# Reading a nanobody interface on a transglutaminase-like protein

Our starting design is a 115-residue nanobody that rests all three of its CDR loops on a patch of helices and loops in a transglutaminase-like superfamily protein from Eubacteriales.

Starting nanobody: QLQLVESGGGLVQAGGSMRLSCAASRNIETFEVGWHRQAPGKQRELVAKIRVLDISYADSVKGRFTISRDNTKNTVYLQMNSLKVEDTAVYYCAAIDYAFNKEYWGQGTQVTVSS

Target: MMPDPWPERPDLDDYLRHDDIIDYDDPLIEEAVEQITDGLKDNISKAQAIYEFVRDQIFHSFQINATSITIKASEVLEKGHGTCYAQAHLLAALMRAAGIPCGLCYQIRKDQDDSDGKRLIVHGFNAVYIEEIGKWIRLDASRSIEEYNPSFDFEREASELEVDTQAGEHDDPVVYINPSKTIIKTLRKYDNIEDLKKNMPDKY

The predicted pose of the binder on its target:
Amino acid sequence: MMPDPWPERPDLDDYLRHDDIIDYDDPLIEEAVEQITDGLKDNISKAQAIYEFVRDQIFHSFQINATSITIKASEVLEKGHGTCYAQAHLLAALMRAAGIPCGLCYQIRKDQDDSDGKRLIVHGFNAVYIEEIGKWIRLDASRSIEEYNPSFDFEREASELEVDTQAGEHDDPVVYINPSKTIIKTLRKYDNIEDLKKNMPDKY
Amino acid sequence: QLQLVESGGGLVQAGGSMRLSCAASRNIETFEVGWHRQAPGKQRELVAKIRVLDISYADSVKGRFTISRDNTKNTVYLQMNSLKVEDTAVYYCAAIDYAFNKEYWGQGTQVTVSS
């Protein structure tokens, strides 16, 4: 059983800000939010539509062997791909632009691609505050393209984030306002997806 | 705004081979890109399409045509082998950006297969 998400700061307005990475003042982000949420009236519906957009339309950079490493939200949207970290940046930008508080979350997970079998790496995702529910809900839009989720289900989404502590995996319940500087430095360090994949960060 | 430019068309004898290119003005690696063709007096038909690793072909060209892409050149190719007279058509490149629900078309390139 995972603990409840724990916001880094209590003020929800802190989770609505834009910056250089969560750059939802970019016209591309503004246009996308308007299109995705068109006709939707409540935050549950908006959050679901935004989550499904990122999950279904944004490819994982490794799966497509992408020609670039994306970092900021507008770049992820423009190029249509990102790692789990970059997809979390886009999800936060879209949610915040729609008026839904959204933060960054991290876990230490086993690297399934590690040929030596034991490497642990940082996994990045999000939490959103849903006003109608009155609590923070964790969301991971970077799920495997192989895994289809036919409906939005908070309980199923939360269960897929459980960690195996016996395997050395670790959950961090904090909902961060800003992307990890350590993760951003890692994303900027490499010129191509192949090198990034071999050097995935183990700290945040 | 995306522009698509087809090239590589021309005249070829039946049984021959030809490669078409569709050069995009910007990155399209996440787009669905397809080749369509329109023979005189006929409706435009899908020939082949590719989205990331998902590839499909019309039955009439399966085994003879191969779609591929080079994302570093923003280019999609159609390799056409064992060409038949009925392959004669104007071939169009089309790209769909599902993130913004936008569709783009090239101007077409003529392929003529002579007996």
């Amino acid at each position: 059983m995972m603990p409840d998400p724990w916001p880094e700061r209590p003020d929800l307005d802190d989770y609505l800000r834009h910056d250089d990475i969560i750059d939802y003042d970019d016209p591309l982000i503004e246009e996308a939010v308007e299109q995705i949420t068109d006709g939707l009236k409540d935050n549950i519906s908006k959050a679901q539509a935004i989550y499904e957009f990122v999950r279904d339309q944004i490819f994982h950079s490794f799966q497509i062997n992408a020609t670039s490493i994306t970092i900021k939200a507008s770049e992820v949207l423009e190029k249509g791909h990102g790692t789990c970290y970059a997809q979390a940046h886009l999800l936060a930008a879209l949610m915040r632009a729609a008026g839904i508080p959204c933060g960054l979350c991290y876990q230490i997970r086993k690297d399934q691609d590690d040929s030596d079998g034991k490497r642990l790496i940082v996994h990045g995702f999000n939490a959103v505050y849903i006003e109608e529910i009155g609590k923070w809900i964790r969301l991971d839009a970077s799920r495997s393209i192989e895994e289809y989720n036919p409906s939005f289900d908070f309980e199923r989404e939360a269960s897929e984030l459980e960690v195996d502590t016996q395997a050395g995996e670790h959950d961090d319940p904090v909902v961060y306002i800003n992307p990890s500087k350590t993760i951003i430095k890692t994303l900027r360090k490499y010129d191509n997806i192949e090198d990034l994949k071999k050097n995935m960060p183990d700290k945040y | 705004q995306l522009q698509l430019v087809e090239s590589g068309g021309g005249l070829v004898q039946a049984g021959g081979s030809m490669r078409l290119s569709c050069a995009a003005s910007r990155n399209i690696e996440t787009f669905e890109v397809g080749w369509h063709r329109q023979a005189p007096g006929k409706q435009r038909e899908l020939v082949a399409k590719i989205r990331v690793l998902d590839i499909s072909y019309a039955d009439s060209v399966k085994g003879r045509f191969t779609i591929s892409r080079d994302n570093t050149k923003n280019t999609v190719y159609l390799q056409m082998n064992s060409l038949k007279v009925e392959d004669t058509a104007v071939y169009y490149c089309a790209a769909i950006d599902y993130a913004f629900n936008k569709e783009y078309w090239g101007q077409g390139t003529q392929v003529t297969v002579s007996s």

Numbering runs sequentially along each chain, with no antibody scheme. In the binder's CDR1, N27 and E29 hydrogen-bond to target T67, and T30 to the backbone of target K79. In CDR2, R51 and V52 lean on target F59, with V52 also reaching target I64. CDR3 meets the helices, setting A99 against target F53 and F100 among target L28, A32 and L77.

Structures and outcomes alike are computed: a prediction, not an assay, settles each comparison.

## The helical patch and the loop around target G80

Would you expect F100L, in CDR3, to make a better or a worse binder? A better one, by prediction, so we keep it. Leucine holds on to target L28 and L77 but gives up A32. Elsewhere, binder E29 settles against target T67 and binder T30 against target H81, while binder A99 leaves target F53. Perhaps the smaller hydrophobic side chain lets CDR1 seat more closely.

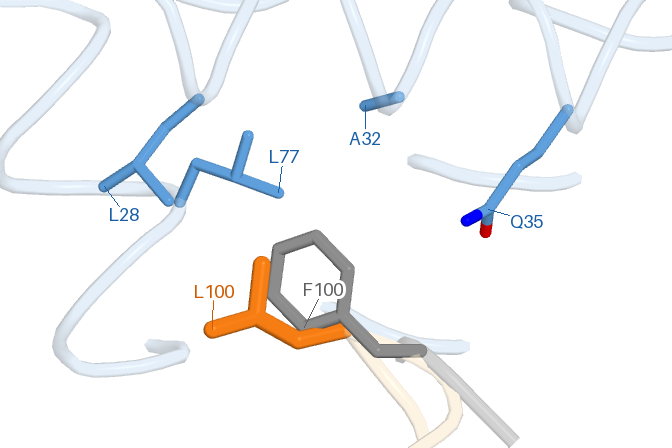
F100L beside target L28, A32, Q35 and L77, with the old side chain gray, the new one orange and target residues blue. In every panel, a dashed line is a polar contact in that particular model; some don't hold up in repeat predictions, and the text doesn't count them.

Does T30N, in CDR1, improve binding, or is it a liability? It is predicted to be a severe liability, and T30 stays. Threonine nestles against target F59, G80 and H81 while bonding to the K79 backbone. Asparagine can also form hydrogen bonds, but it is longer and lacks the methyl group. A poor fit is only an inference, since the mutant has no dependable docked structure.

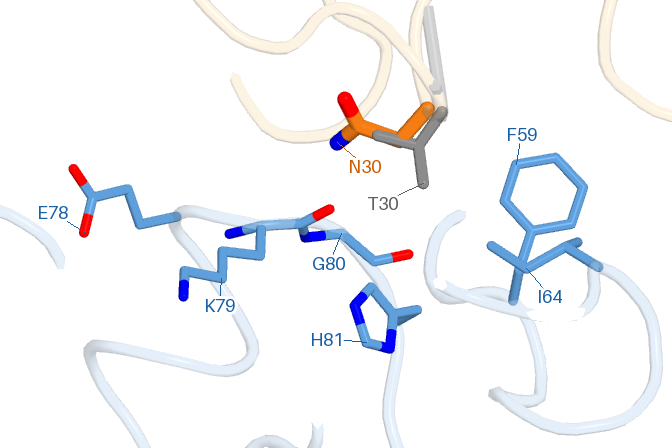
T30N laid onto the earlier design's pose, near target F59, K79, G80 and H81.

Briefly, what does T30S/V52W do to predicted binding? It impairs it greatly, and neither change is kept. Serine retains the hydroxyl that bonded to target K79 but sheds a methyl, while tryptophan adds bulk in CDR2 where valine met target F59 and I64. The mutant cannot be placed reliably, and either change could be responsible.

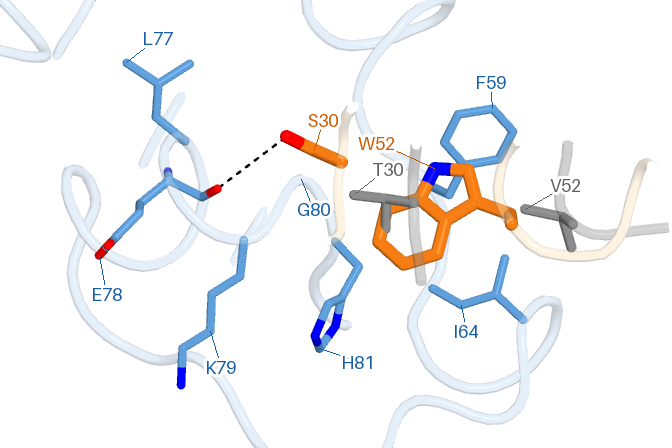
T30S/V52W with target F59, I64 and the stretch from L77 to H81.

Does N27D/D97R weaken or strengthen the association? It strengthens it in the model, and this mutant becomes the best design so far. In CDR1, D27 trades the hydrogen bond to target T67 for a salt bridge with target K79. In CDR3, where aspartate had no lasting partner, R97 reaches the backbone of target L77 with a hydrogen bond. Binder A99 also gains target F53 and Q57, while binder R51 slips off target F59. Both new polar links look useful, but we cannot divide the credit.

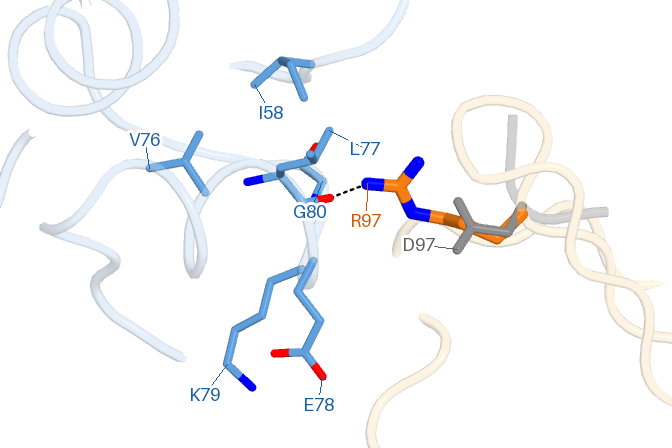
D97R beside target I58 and the stretch from V76 to G80.

## Around target F53 and T67

Can you judge whether A99Y, in CDR3, makes a better or a worse binder? Neither: the prediction stays comparable, so alanine remains. Tyrosine preserves the contacts with target F53 and Q57, and adds both packing and a backbone hydrogen bond at target L77. The site evidently has room for a ring, but extra contacts need not bring a gain.

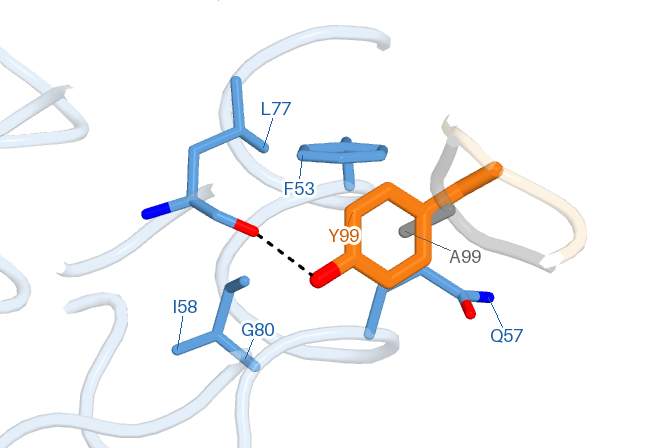
A99Y among target F53, Q57, I58, L77 and G80.

Is E29L, in CDR1, an improvement or a liability? A serious liability for computed binding, so we retain E29. Glutamate lies along target I64, A66 and T67, hydrogen-bonding to both the backbone and the side chain of T67. Leucine still touches I64 and A66 but can make neither bond. The salt bridge from binder D27 to target K79 also disappears, as does the contact of binder L100 with target L28, suggesting that E29 helps position the whole nanobody.

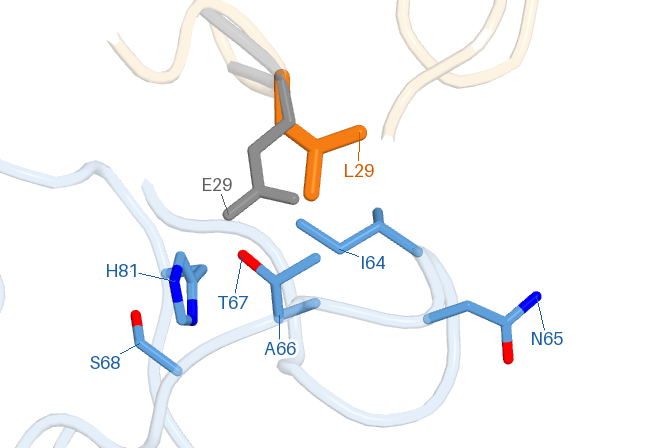
E29L beside target I64, A66, T67 and H81.

## Along target L77 to H81

What about R97K/L100R, both in CDR3? The pair sharply impairs predicted binding and is dropped. Lysine keeps the charge of the arginine that bonded to target L77, whereas L100R brings a charge to the greasy surface of target L28 and L77. That second change is chemically the more suspect, but no trustworthy pose emerges and neither is tested alone.

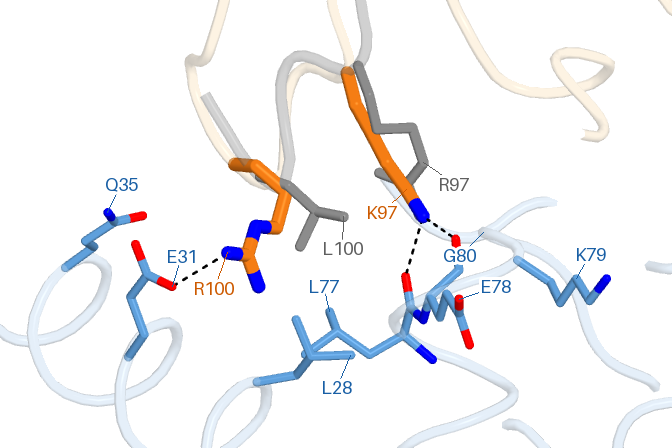
R97K/L100R with target L28, E31, Q35, L77 and E78.

With D27 and R97 now in the binder, does T30N weaken or strengthen the association? It weakens the modelled association drastically, and threonine stays again. T30 still fits against target F59, G80 and H81 and bonds to the K79 backbone, while the asparagine mutant again finds no convincing placement. The gains elsewhere do not compensate.

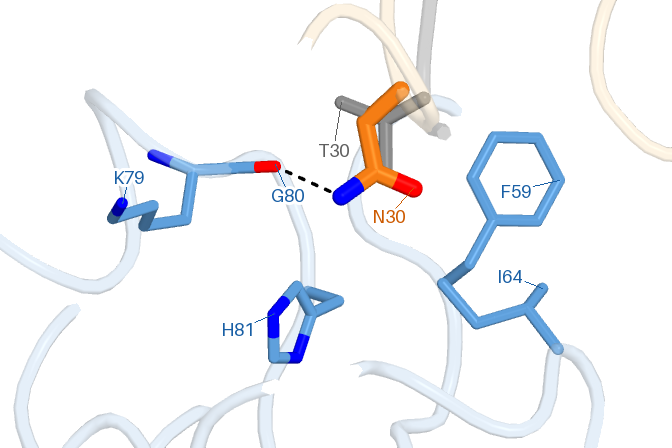
T30N beside target F59, I64, K79, G80 and H81.

Would you call the CDR3 mutant R97K/N101G a better or a worse binder? A worse one, as computed, and we set it aside. Lysine shifts the backbone hydrogen bond from target L77 to E78 and rests against that residue, while glycine forfeits the bond from binder N101 to target Q35. Binder L100 moves from target L28 and L77 to F53, and binder R51 and Y98 pick up target F59 and Q57, respectively. The loop seems to rearrange unfavorably, though either change might cause that.

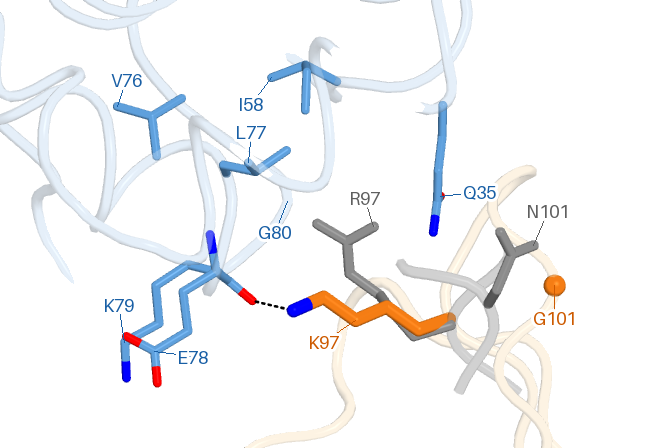
R97K/N101G with target Q35, L77, E78 and K79.

## The surface near target Q57 and F59

Does V52Y, in CDR2, help binding or hinder it? Neither: it is predicted to be neutral, and valine stays. Tyrosine covers target F59 and I64 as valine does, and also lies against target Q63 and bonds to its backbone. So at least one large ring is tolerated here, although that does not tell us whether tryptophan was harmless in T30S/V52W.

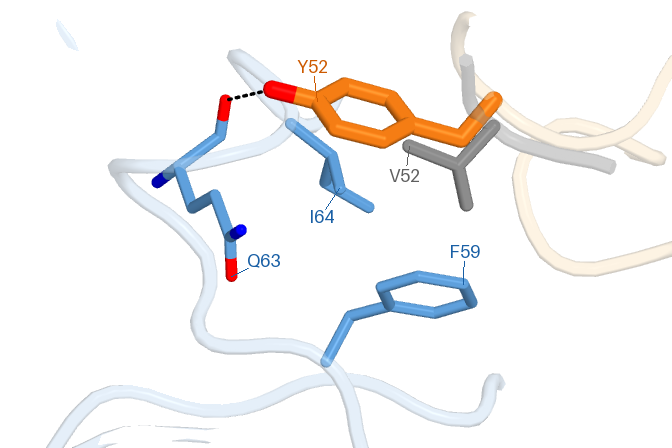
V52Y beside target F59, Q63 and I64.

How does Y98V, in CDR3, affect predicted binding? Negligibly, so Y98 remains. Tyrosine only grazes target Q57, and valine has no regular partner, as suits a position on the fringe. Binder R26 and T30 gain contact with target E78 and K79, respectively, and binder L100 loses target L28, with little net consequence.

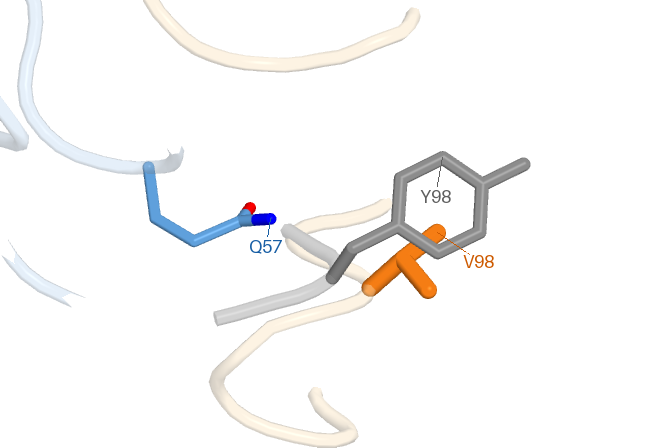
Y98V near target Q57.

Does R97F/A99I, in CDR3, loosen or tighten the association? It tightens it in the prediction, and both changes go forward. F97 exchanges arginine's hydrogen bond to target L77 for packing against target E78 and G80. I99 keeps alanine's partners, target F53 and Q57, and extends to L77 and G80. Glycine leaves its backbone exposed, so G80 plausibly offers a good resting place for a flat ring. This mutant alone cannot say which change matters more.

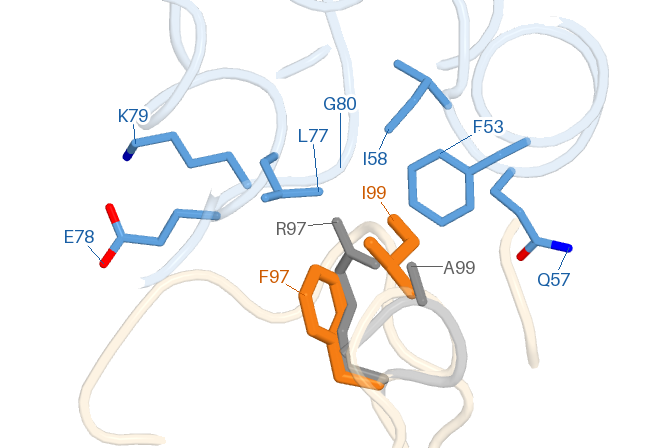
R97F/A99I among target F53, Q57, L77, E78 and G80.

Could you say whether T30R/F97Y, spanning CDR1 and CDR3, gives a better or a worse binder? A far worse one by prediction, and it is discarded. Arginine puts a long, charged chain where threonine fitted against target F59, G80 and H81, and tyrosine adds a hydroxyl to the ring by target E78 and G80. There is no reliable complex to inspect. The T30N results cast suspicion on T30R without clearing F97Y.

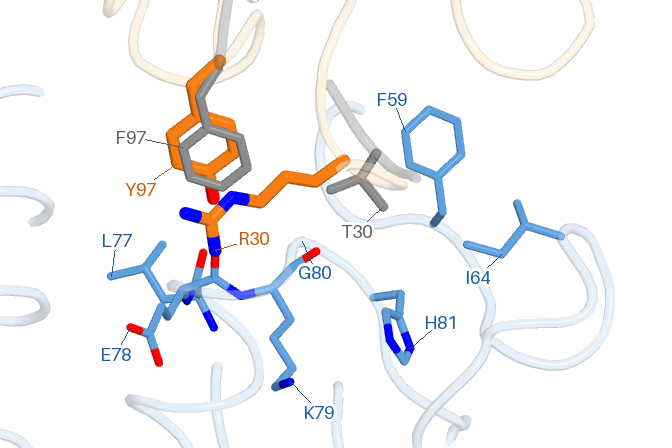
T30R/F97Y laid onto the earlier design's pose, near target F59, E78, G80 and H81.

Is R51F, in CDR2, an asset or a liability? An asset: computed binding improves, making this the best design so far. By now arginine only brushes target Q57 and F59, whereas phenylalanine sits against F59. Binder I99 also gains target I58. An aromatic neighbor probably suits the target's ring better than a flexible, charged one.

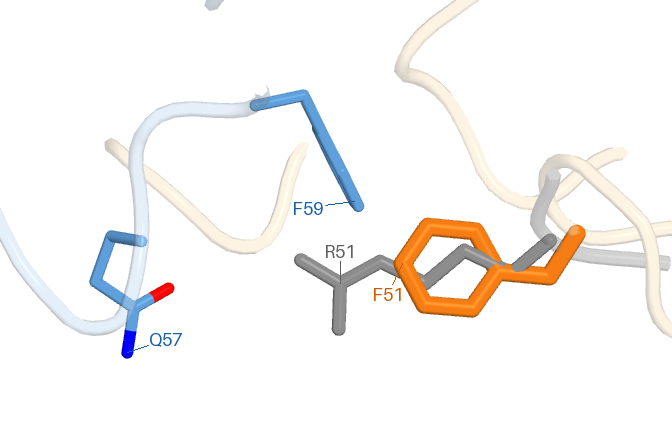
R51F beside target Q57 and F59.

## The CDR3 face and the rim at target E78

And I99N, in CDR3: what does it do to binding? It is predicted to impair it, so isoleucine stays. Isoleucine spans target F53, Q57, I58 and G80, while asparagine touches only F53, although binder F97 regains target E78. The cost could come from the lost packing or from placing a polar amide on a largely nonpolar surface without a hydrogen-bond partner.

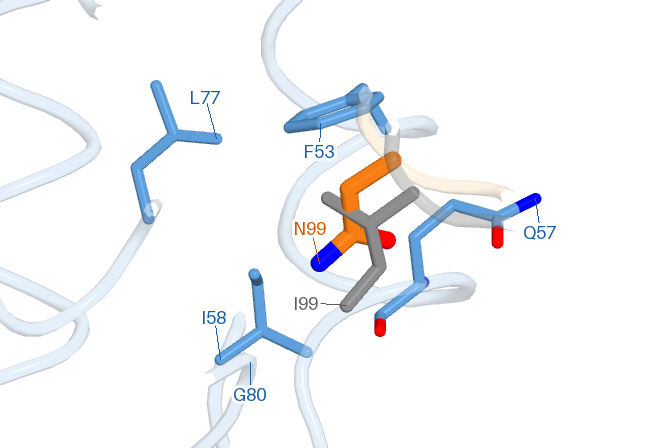
I99N among target F53, Q57, I58, L77 and G80.

Does F97D/L100F, also in CDR3, strengthen or weaken the association? It weakens it greatly in the model and is not kept. Aspartate loses the ring's contact with target G80 and brings a negative charge toward target E78. F100 meets target L28, E31 and L77, where leucine now meets L28 and A32. Binder T30 also loses target H81, and binder I99 loses target Q57 and I58. Both changes restore starting residues, and both may contribute.

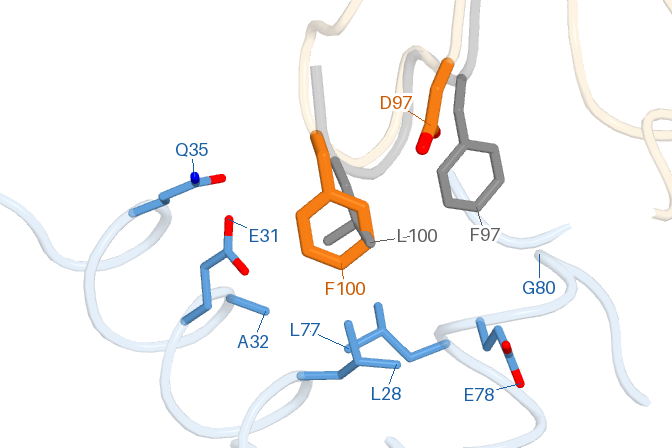
F97D/L100F with target L28, E31, A32, L77, E78 and G80.

Do you expect a better or a worse binder from R26D, in CDR1? The prediction is a worse one, and R26 remains. Arginine lies against target E78 and bonds to its backbone. Aspartate forms a salt bridge with target K79 but also sits close to the negative E78. Repulsion and the lost arginine contacts seem to outweigh the new bridge.

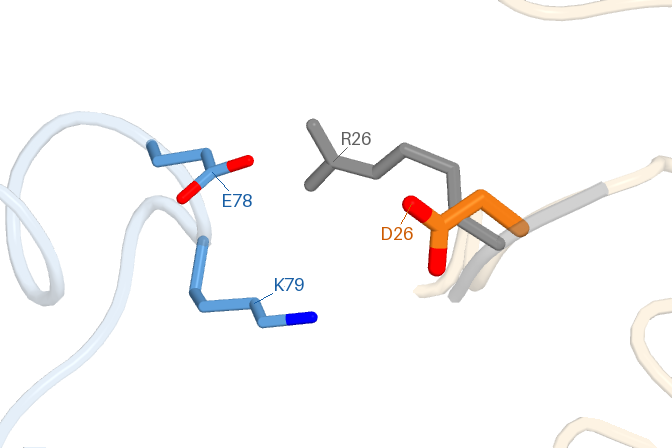
R26D beside target E78 and K79.

Does I99A, in CDR3, improve binding or detract from it? Neither: it is computed to be neutral, and I99 stays. Alanine keeps target F53 but loses Q57, I58 and G80, while binder R26 gains a salt bridge with target E78. Asparagine lost the same packing and fared worse, so its polarity is the likelier problem. The result also suggests that F97 supplied most of the benefit of R97F/A99I.

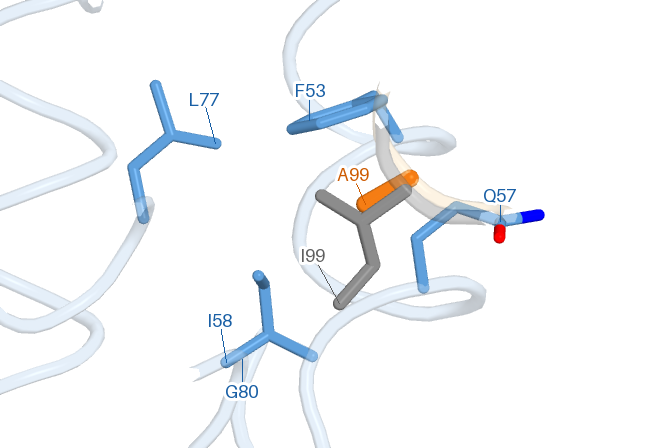
I99A among target F53, Q57, I58, L77 and G80.

## The whole interface

The best design of the series carries N27D/R51F/D97F/A99I/F100L. It is predicted to bind far better than the start, with a confidently modelled interface.

Its sequence is: QLQLVESGGGLVQAGGSMRLSCAASRDIETFEVGWHRQAPGKQRELVAKIFVLDISYADSVKGRFTISRDNTKNTVYLQMNSLKVEDTAVYYCAAIFYILNKEYWGQGTQVTVSS

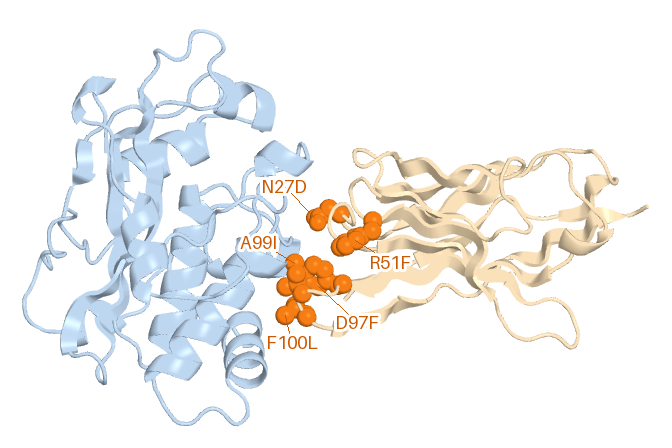
The final complex, with the target pale blue, the binder pale orange and side chains that differ from the start as orange spheres.

So what does this target want from a binder? In CDR1, the predictions favor precise polar contacts: a compact threonine at 30 against target F59 and the K79 to H81 stretch, and a glutamate at 29 bonding to target T67. They also favor arginine at 26 beside target E78. Aspartate at 27 pairs with target K79, though its benefit is never isolated.

In CDR2 and CDR3, they favor hydrophobic side chains: phenylalanine at 51 on target F59, leucine rather than phenylalanine at 100 by target L28, and probably phenylalanine at 97 over target G80. There is latitude elsewhere, with valine or tyrosine comparable at 52 and 98, and alanine, isoleucine or tyrosine tolerated at 99.

The predictions argue against replacing binder T30, removing the hydrogen bonds of E29, putting an acid at 26 or leaving a small polar amide at 99. On the weaker evidence of paired changes, they also discourage a charge at 100, an acid or lysine at 97, and glycine at 101.